# Shaping a nanobody against a bacterial DUF1499 protein

The target is a DUF1499 domain-containing protein from bacteria. Its binding site is mostly loops, with nonpolar patches among charged side chains.

Target sequence: MVSSGSGAGVEGLGATENKLAPCPNSPNCVSTQSEAKRHAMEPLPYLQTREASKERILSILKGMRRMEIVTLTESTIHVKFRTALWKFVDDVEFLFDDRTRAVHFRSASRVGYYDFGLNRRRMKEISEKYLEAVEN

Starting nanobody: QVQLVESGGGLVQPGGSLRLSCAASGFTLKDYIVNWYRQVPGQGLEWVTSIFENGKAFYADSVKGRFTVSRDNPKSTVSLQMNSLKPEDTGVYYCMALRLGILPTEHWGQGTQVTVSS

The predicted pose of the binder on its target:
Amino acid sequence: MVSSGSGAGVEGLGATENKLAPCPNSPNCVSTQSEAKRHAMEPLPYLQTREASKERILSILKGMRRMEIVTLTESTIHVKFRTALWKFVDDVEFLFDDRTRAVHFRSASRVGYYDFGLNRRRMKEISEKYLEAVEN
Amino acid sequence: QVQLVESGGGLVQPGGSLRLSCAASGFTLKDYIVNWYRQVPGQGLEWVTSIFENGKAFYADSVKGRFTVSRDNPKSTVSLQMNSLKPEDTGVYYCMALRLGILPTEHWGQGTQVTVSS
Repeated sequence: MVSSGSGAGVEGLGATENKLAPCPNSPNCVSTQSEAKRHAMEPLPYLQTREASKERILSILKGMRRMEIVTLTESTIHVKFRTALWKFVDDVEFLFDDRTRAVHFRSASRVGYYDFGLNRRRMKEISEKYLEAVEN
Repeated sequence: QVQLVESGGGLVQPGGSLRLSCAASGFTLKDYIVNWYRQVPGQGLEWVTSIFENGKAFYADSVKGRFTVSRDNPKSTVSLQMNSLKPEDTGVYYCMALRLGILPTEHWGQGTQVTVSS
């Protein structure tokens, strides 16, 4: 939404809450911030600190094929994955919320409609590996 | 009615100990991560410790070795044992219960005052 007035032009660019973009009306997106069953996934807990949590996510991602880092900030990670055969690109974004000590994420294909469960399967694998750190 | 209530705060001299309690009513804590925060004068809210459903705990560096968090799921309580207290531990201590499922739920306590003063 475009804000009116002289200071309002930056509201949609991250001057507001730390939130991931909503999923489109297609099945090739999953998000921890969606209430729709077809998109919804569970967020992850922090480890000791935001940095420790972020480092573990990065370590898992760096072990995955066809992954490229797009941006890193103190509170976000954005990576992309390319498919081997079709040049399709999936964006995976993480948002680290200090208030709740929760890691939110969104995984979505840039094009197409059906992903045959790929985005959900990828994030399930990442989540399972991450959660090994909070197992005894 | 869903509620978290902290207790056990008070005035203590440096080097002393306190045991805080966080009790749930209207729900059970077994499926919740419980976080402790404190609000120290002149600063914002600071994370202190977290205890997971399975009992695994993490601590802020500033309290590691001095504080111990534990849970008693049958009694729906979490306790924070605070030893070797320092003036910088002074603040209002809040517990927060967090369930991270598809629709995350959080419940906050009202806070209990801890004052460490000579």

Numbering is sequential along each chain, not by an antibody scheme. Initially, the nanobody's CDR3 loop covers target E35, A40 to P45, R99 and T100. CDR2 and the nearby framework meet target P45, L47, Q48, R99, R101, V134 and N136. All structures and outcomes here are computed predictions, not measurements.

## 1. F58L and L103S

Q: What happens when the starting nanobody takes F58L and L103S?

A: It ranks far lower. Binder F58 in CDR2 originally rests against target L47, Q48 and V134, and L103 in CDR3 against target E35. Both mutations remove nonpolar surface, but the mutant cannot be placed reliably, and neither can be blamed alone. The start remains the working design.

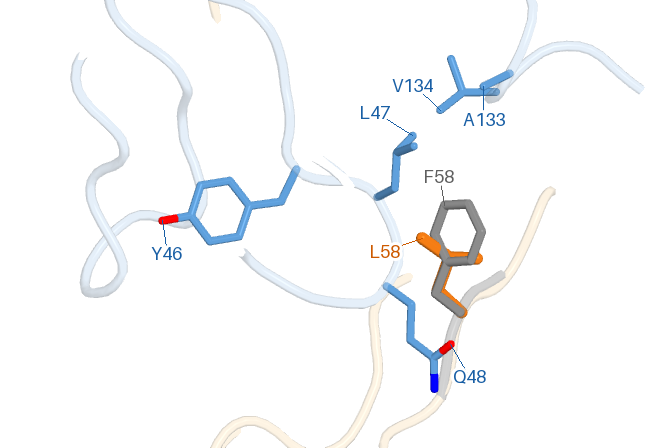
F58L overlaid on the earlier pose near target L47, Q48 and V134, with the old side chain gray, the new one orange and target residues blue. Throughout, dashed lines are the polar contacts of just the one model drawn; the text counts only contacts that most of the models share.

## 2. I102P, L103K and E106Y

Q: How do I102P, L103K and E106Y fare in CDR3?

A: Together they rank far lower, with no dependable binding position. In the working design, I102 lies along target A40, M41 and E42, L103 meets target E35, and E106 forms a salt bridge with target R99. Proline may distort the loop, while the other mutations alter its charge.

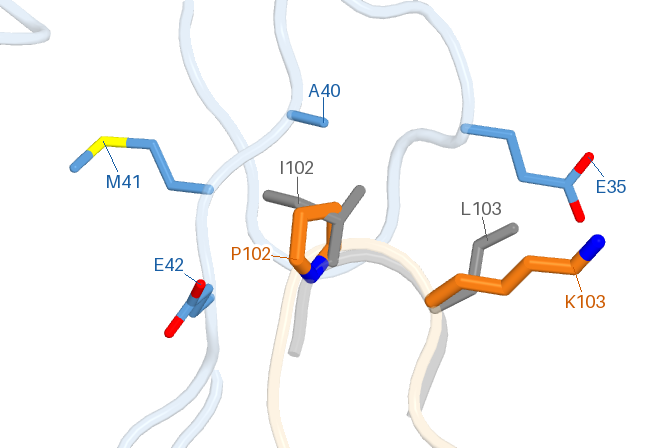
I102P and L103K overlaid on the earlier pose near target E35, A40, M41 and E42.

## 3. G101S

Q: What does G101S do in CDR3?

A: This mutant ranks far higher and becomes the working design. Like glycine, the serine only grazes target E42 and P43, and binder K56 loses its contact with target N136, so these contacts do not explain the gain. Serine's more restricted backbone may steady the loop.

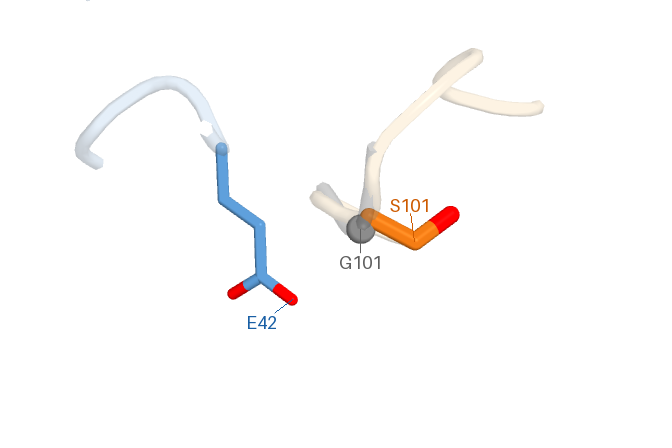
G101S near target E42, with the old binder overlaid on the new pose.

## 4. F52M

Q: What follows from F52M in CDR2?

A: The design ranks far lower. Binder F52 sits against target P45 and V134, whereas the mutant has no trustworthy placement. A flat, rigid ring probably suits this nonpolar patch better than flexible methionine.

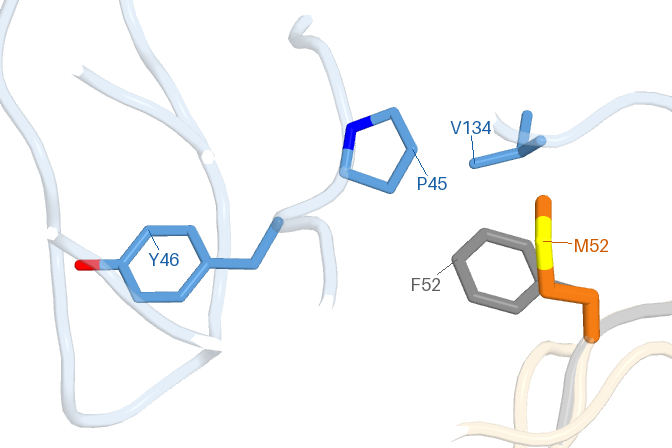
F52M overlaid on the earlier pose near target P45, Y46 and V134.

## 5. S50L

Q: How does S50L in CDR2 compare?

A: It ranks far lower than the working design. Binder S50 hydrogen-bonds to target R101, which leucine's side chain cannot do. The mutant's position is uncertain, but the added bulk may crowd this spot.

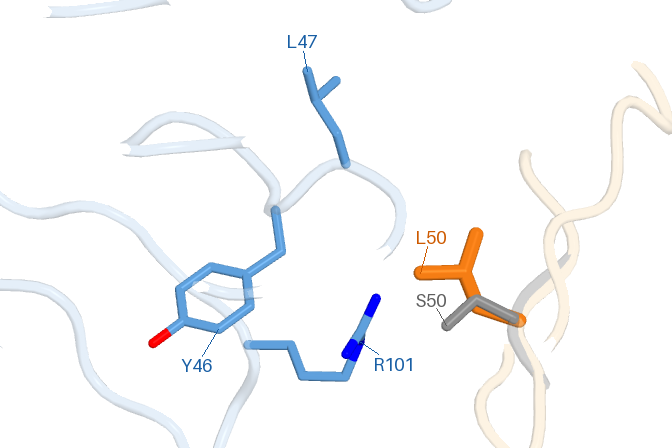
S50L overlaid on the earlier pose near target Y46, L47 and R101.

## 6. K56S and L103S

Q: What comes of pairing K56S with L103S?

A: The pair ranks far lower, and its contacts cannot be assigned. Beforehand, binder K56 in CDR2 hydrogen-bonds to the backbone of target A133 and touches target V134, while binder L103 meets target E35. L103S also appears in mutant 1, which casts suspicion on it without isolating it.

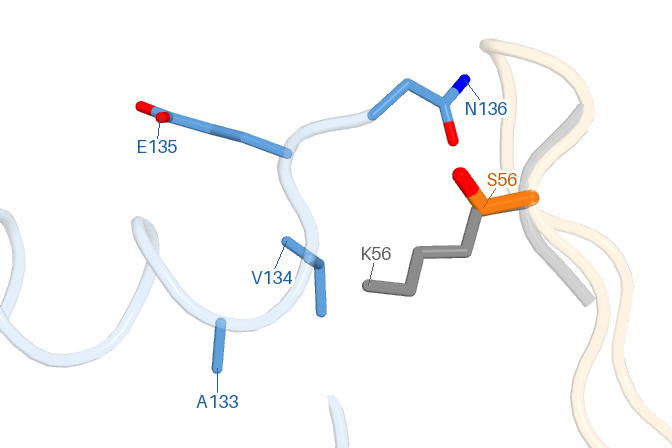
K56S overlaid on the earlier pose near target A133 to N136.

## 7. F52M and L98I

Q: What if F52M comes with L98I in CDR3?

A: This combination ranks far lower and finds no reliable fit. Binder L98 only brushes target T100 and R101 in the working design. Removing the ring beside target P45 and V134 could account for the drop, as in mutant 4, leaving the effect of L98I unknown.

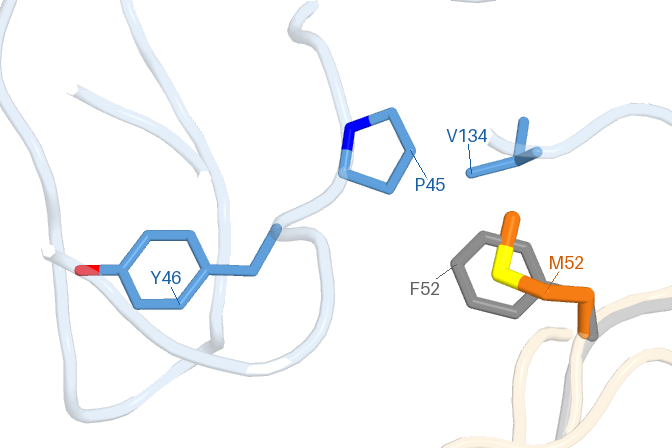
F52M from this pair, overlaid on the earlier pose near target P45, Y46 and V134.

## 8. E53Q, N54R and F58L

Q: Where do E53Q, N54R and F58L in CDR2 leave the design?

A: It ranks higher, and all three join G101S in the working design. Binder position 53 makes no lasting contact either way. N54 hydrogen-bonds to target V134 and N136, whereas R54 has no steady partner. L58 only skims target Y46, L47, Q48 and R101, replacing the ring's closer fit.

Elsewhere, binder W108 gains contact with target R99, and binder D61 loses its hydrogen bond to target Q48. These changes do not clearly explain the gain.

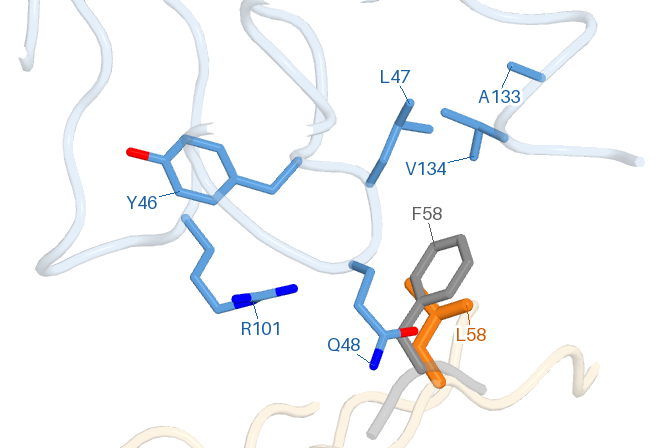
F58L near target Y46, L47, Q48, R101 and V134.

## 9. F52Y, K56L and S101Q

Q: What is the effect of F52Y, K56L and S101Q?

A: The mutant ranks lower. Binder Y52 stays against target P45 and V134 and adds a hydrogen bond to the target's Y46 backbone. Binder Q101 still only grazes target E42 and P43. Leucine at binder position 56 gives up lysine's hydrogen bonds to the target backbone at A133 and V134, a loss that may outweigh the new bond.

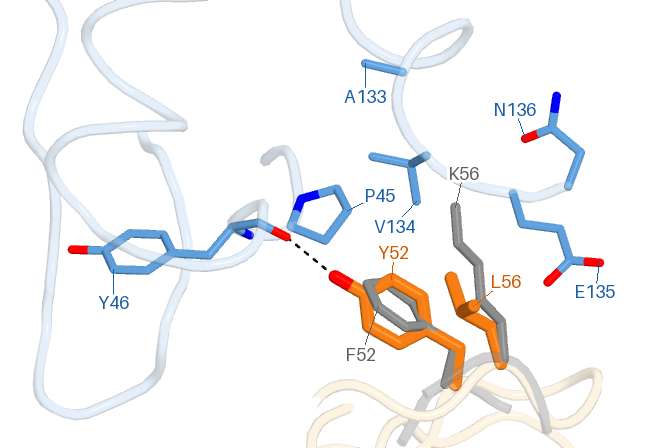
F52Y and K56L near target P45, Y46, A133 and V134.

## 10. E106Y

Q: How does E106Y fare alone?

A: It ranks lower. Tyrosine leans against target T100, but the salt bridge to target R99 disappears. Binder Y37 and W108 also lose their hold on that arginine, and binder S50 its bond to target R101, although binder I33 gains contact with target P45. The negative charge seems to help anchor this region.

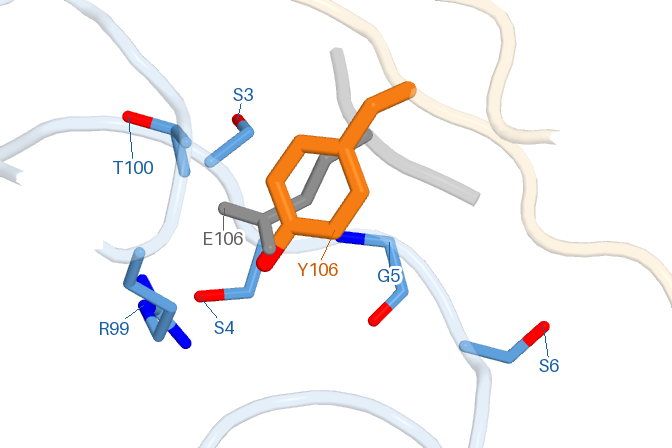
E106Y near target R99, T100 and S3 to S6.

## 11. F52Y and E106S

Q: What about F52Y together with E106S?

A: These mutations rank far lower. Binder Y52 bonds to the target's Y46 backbone and touches target V134 and E135, but leaves target P45. Binder S106 has only a faint contact with target M1 in place of the salt bridge. The lost charge is a plausible cause, though tyrosine may contribute.

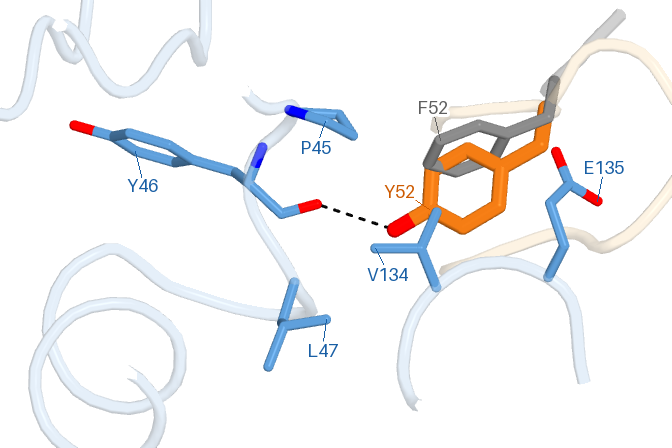
F52Y near target P45, Y46, V134 and E135.

## 12. K56S and S101R

Q: What results from K56S with S101R?

A: The mutant ranks higher, so both enter the working design. Binder S56 touches and hydrogen-bonds to target E135, replacing lysine's bonds to target A133 and V134. Binder F52 now also reaches target E135 and N136, and binder R54 bonds backbone to backbone with target N136. Binder S50 loses its bond to target R101.

The binder's own R101 remains at the fringe of target E42 and P43. The shorter serine may let CDR2 settle against the target's C-terminal end, but the two mutations' effects cannot be separated.

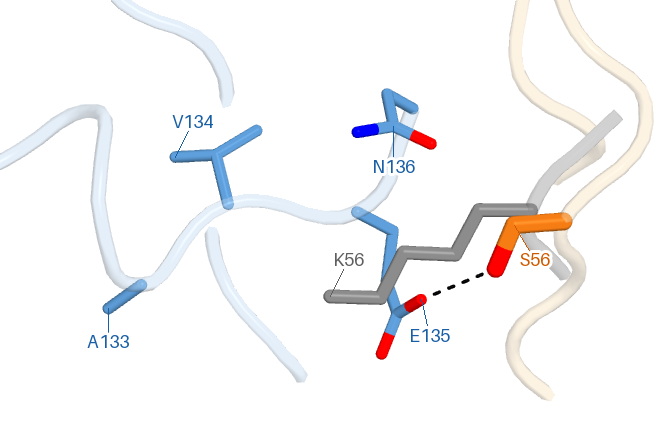
K56S near target A133, V134, E135 and N136.

## 13. L58I, P104D and E106Y

Q: How does the design respond to L58I, P104D and E106Y?

A: It ranks far lower, without a credible placement. In the working design, L58 meets target E135, P104 rests on target P43, and E106 pairs with target R99. Beyond removing that charge pair, the mutations may loosen CDR3 by replacing its rigid proline.

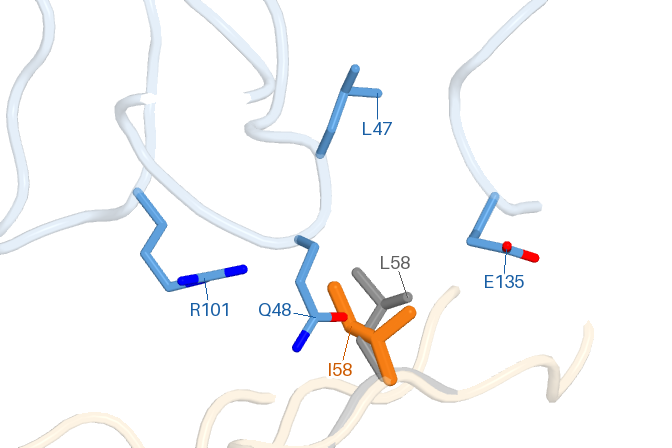
L58I overlaid on the earlier pose near target L47, Q48, R101 and E135.

## 14. S50Y, L98I and L100F

Q: What do S50Y, L98I and L100F bring?

A: The result ranks far lower, and its geometry is uncertain. Before mutation, binder S50 lightly touches target R101, binder L98 meets target T100, and binder L100 fits against target P43, L44 and P45. The new aromatic rings may be too large for these spaces.

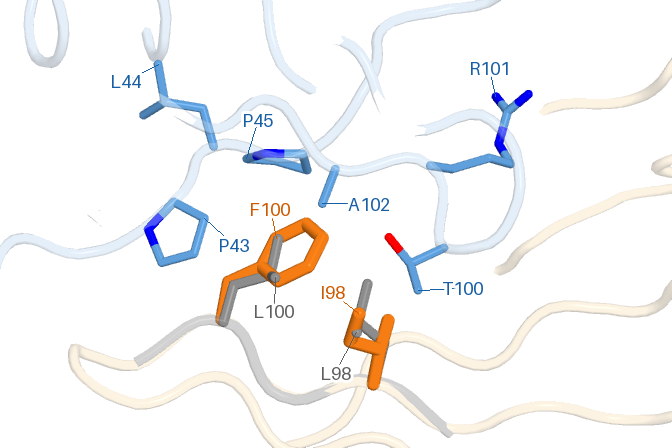
L100F and L98I overlaid on the earlier pose near target P43 to P45 and T100.

## 15. S50Q, F52Y and R54Y

Q: How do S50Q, F52Y and R54Y play out in CDR2?

A: They rank far lower. Binder Q50 hydrogen-bonds to target R101 and binder Y52 to the target's Y46 backbone, while binder L58 and R101 gain contact with target L47 and E42, respectively. However, the ring at 52 leaves target P45, and binder positions 52, 54, 56 and 58 release target E135 and N136. The new bonds apparently cannot offset those losses.

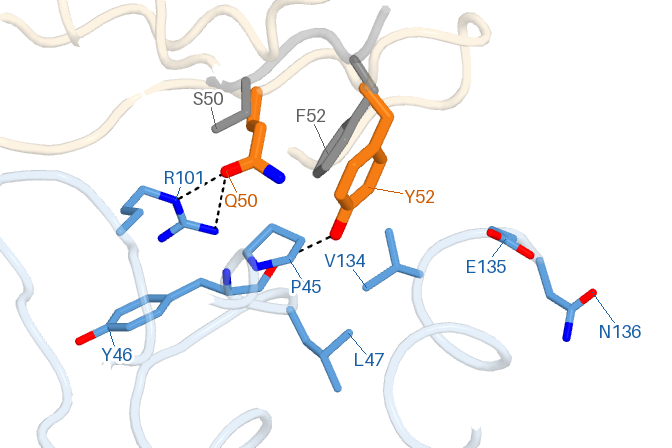
F52Y and S50Q near target P45, Y46, R101 and V134 to N136.

## 16. S50L and I102L

Q: What happens with S50L and I102L?

A: This pair ranks far lower and cannot be positioned with confidence. The working design has S50 just touching target R101 and I102 along target A40 to E42. S50L is costly alone in mutant 5, so crowding there may suffice, and the effect of I102L remains unclear.

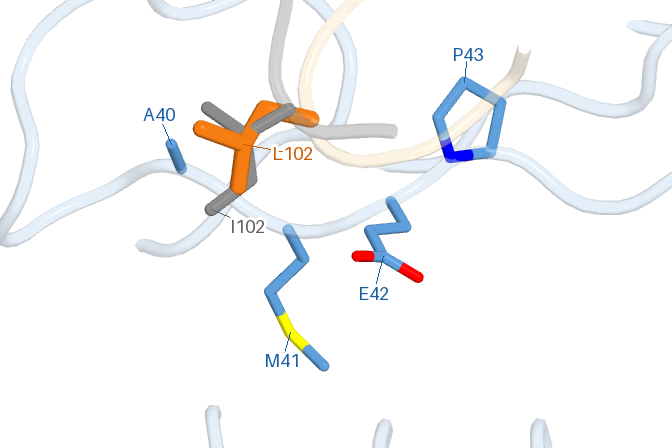
I102L overlaid on the earlier pose near target A40 to P43.

## What this target wants

Mutant 12 is the best design overall. It carries E53Q, N54R, K56S, F58L and G101R (by way of serine), ranks far higher than the start, and has a confidently predicted interface.

Final sequence: QVQLVESGGGLVQPGGSLRLSCAASGFTLKDYIVNWYRQVPGQGLEWVTSIFQRGSALYADSVKGRFTVSRDNPKSTVSLQMNSLKPEDTGVYYCMALRLRILPTEHWGQGTQVTVSS

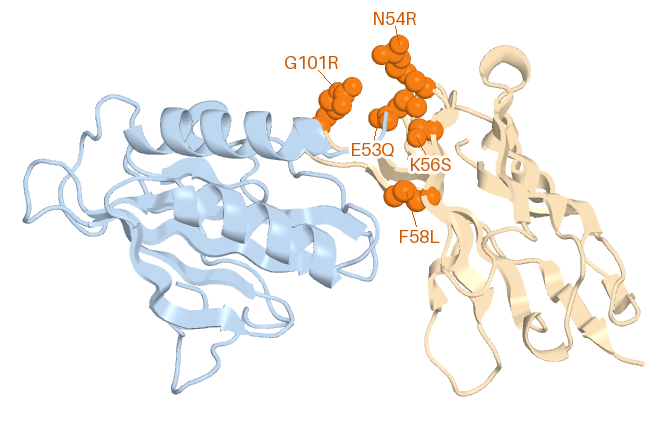
The final complex, with the target pale blue, the binder pale orange and side chains that differ from the start as orange spheres.

The predictions favor a largely nonpolar CDR3 face: binder L100, I102, L103 and P104 over target E35 and A40 to P45, with binder M96 and L98 against target T100. They also favor an acidic residue at binder 106, opposite target R99. In the framework, Y37 bonds to that arginine's backbone, and W47 lies against target Q48 and R101.

In CDR2, the favored pattern is a small residue at 50, phenylalanine at 52 against target P45 and V134, and R54, S56 and L58 along target E135 and N136. At binder 101, serine is favored over glycine, and arginine is accommodated alongside S56.

The predictions argue against bulk at binder 50, methionine at 52 and losing the charge at 106. Tyrosine at 52 and polar residues at 103 also look unfavorable, although they appear only in combination with other mutations.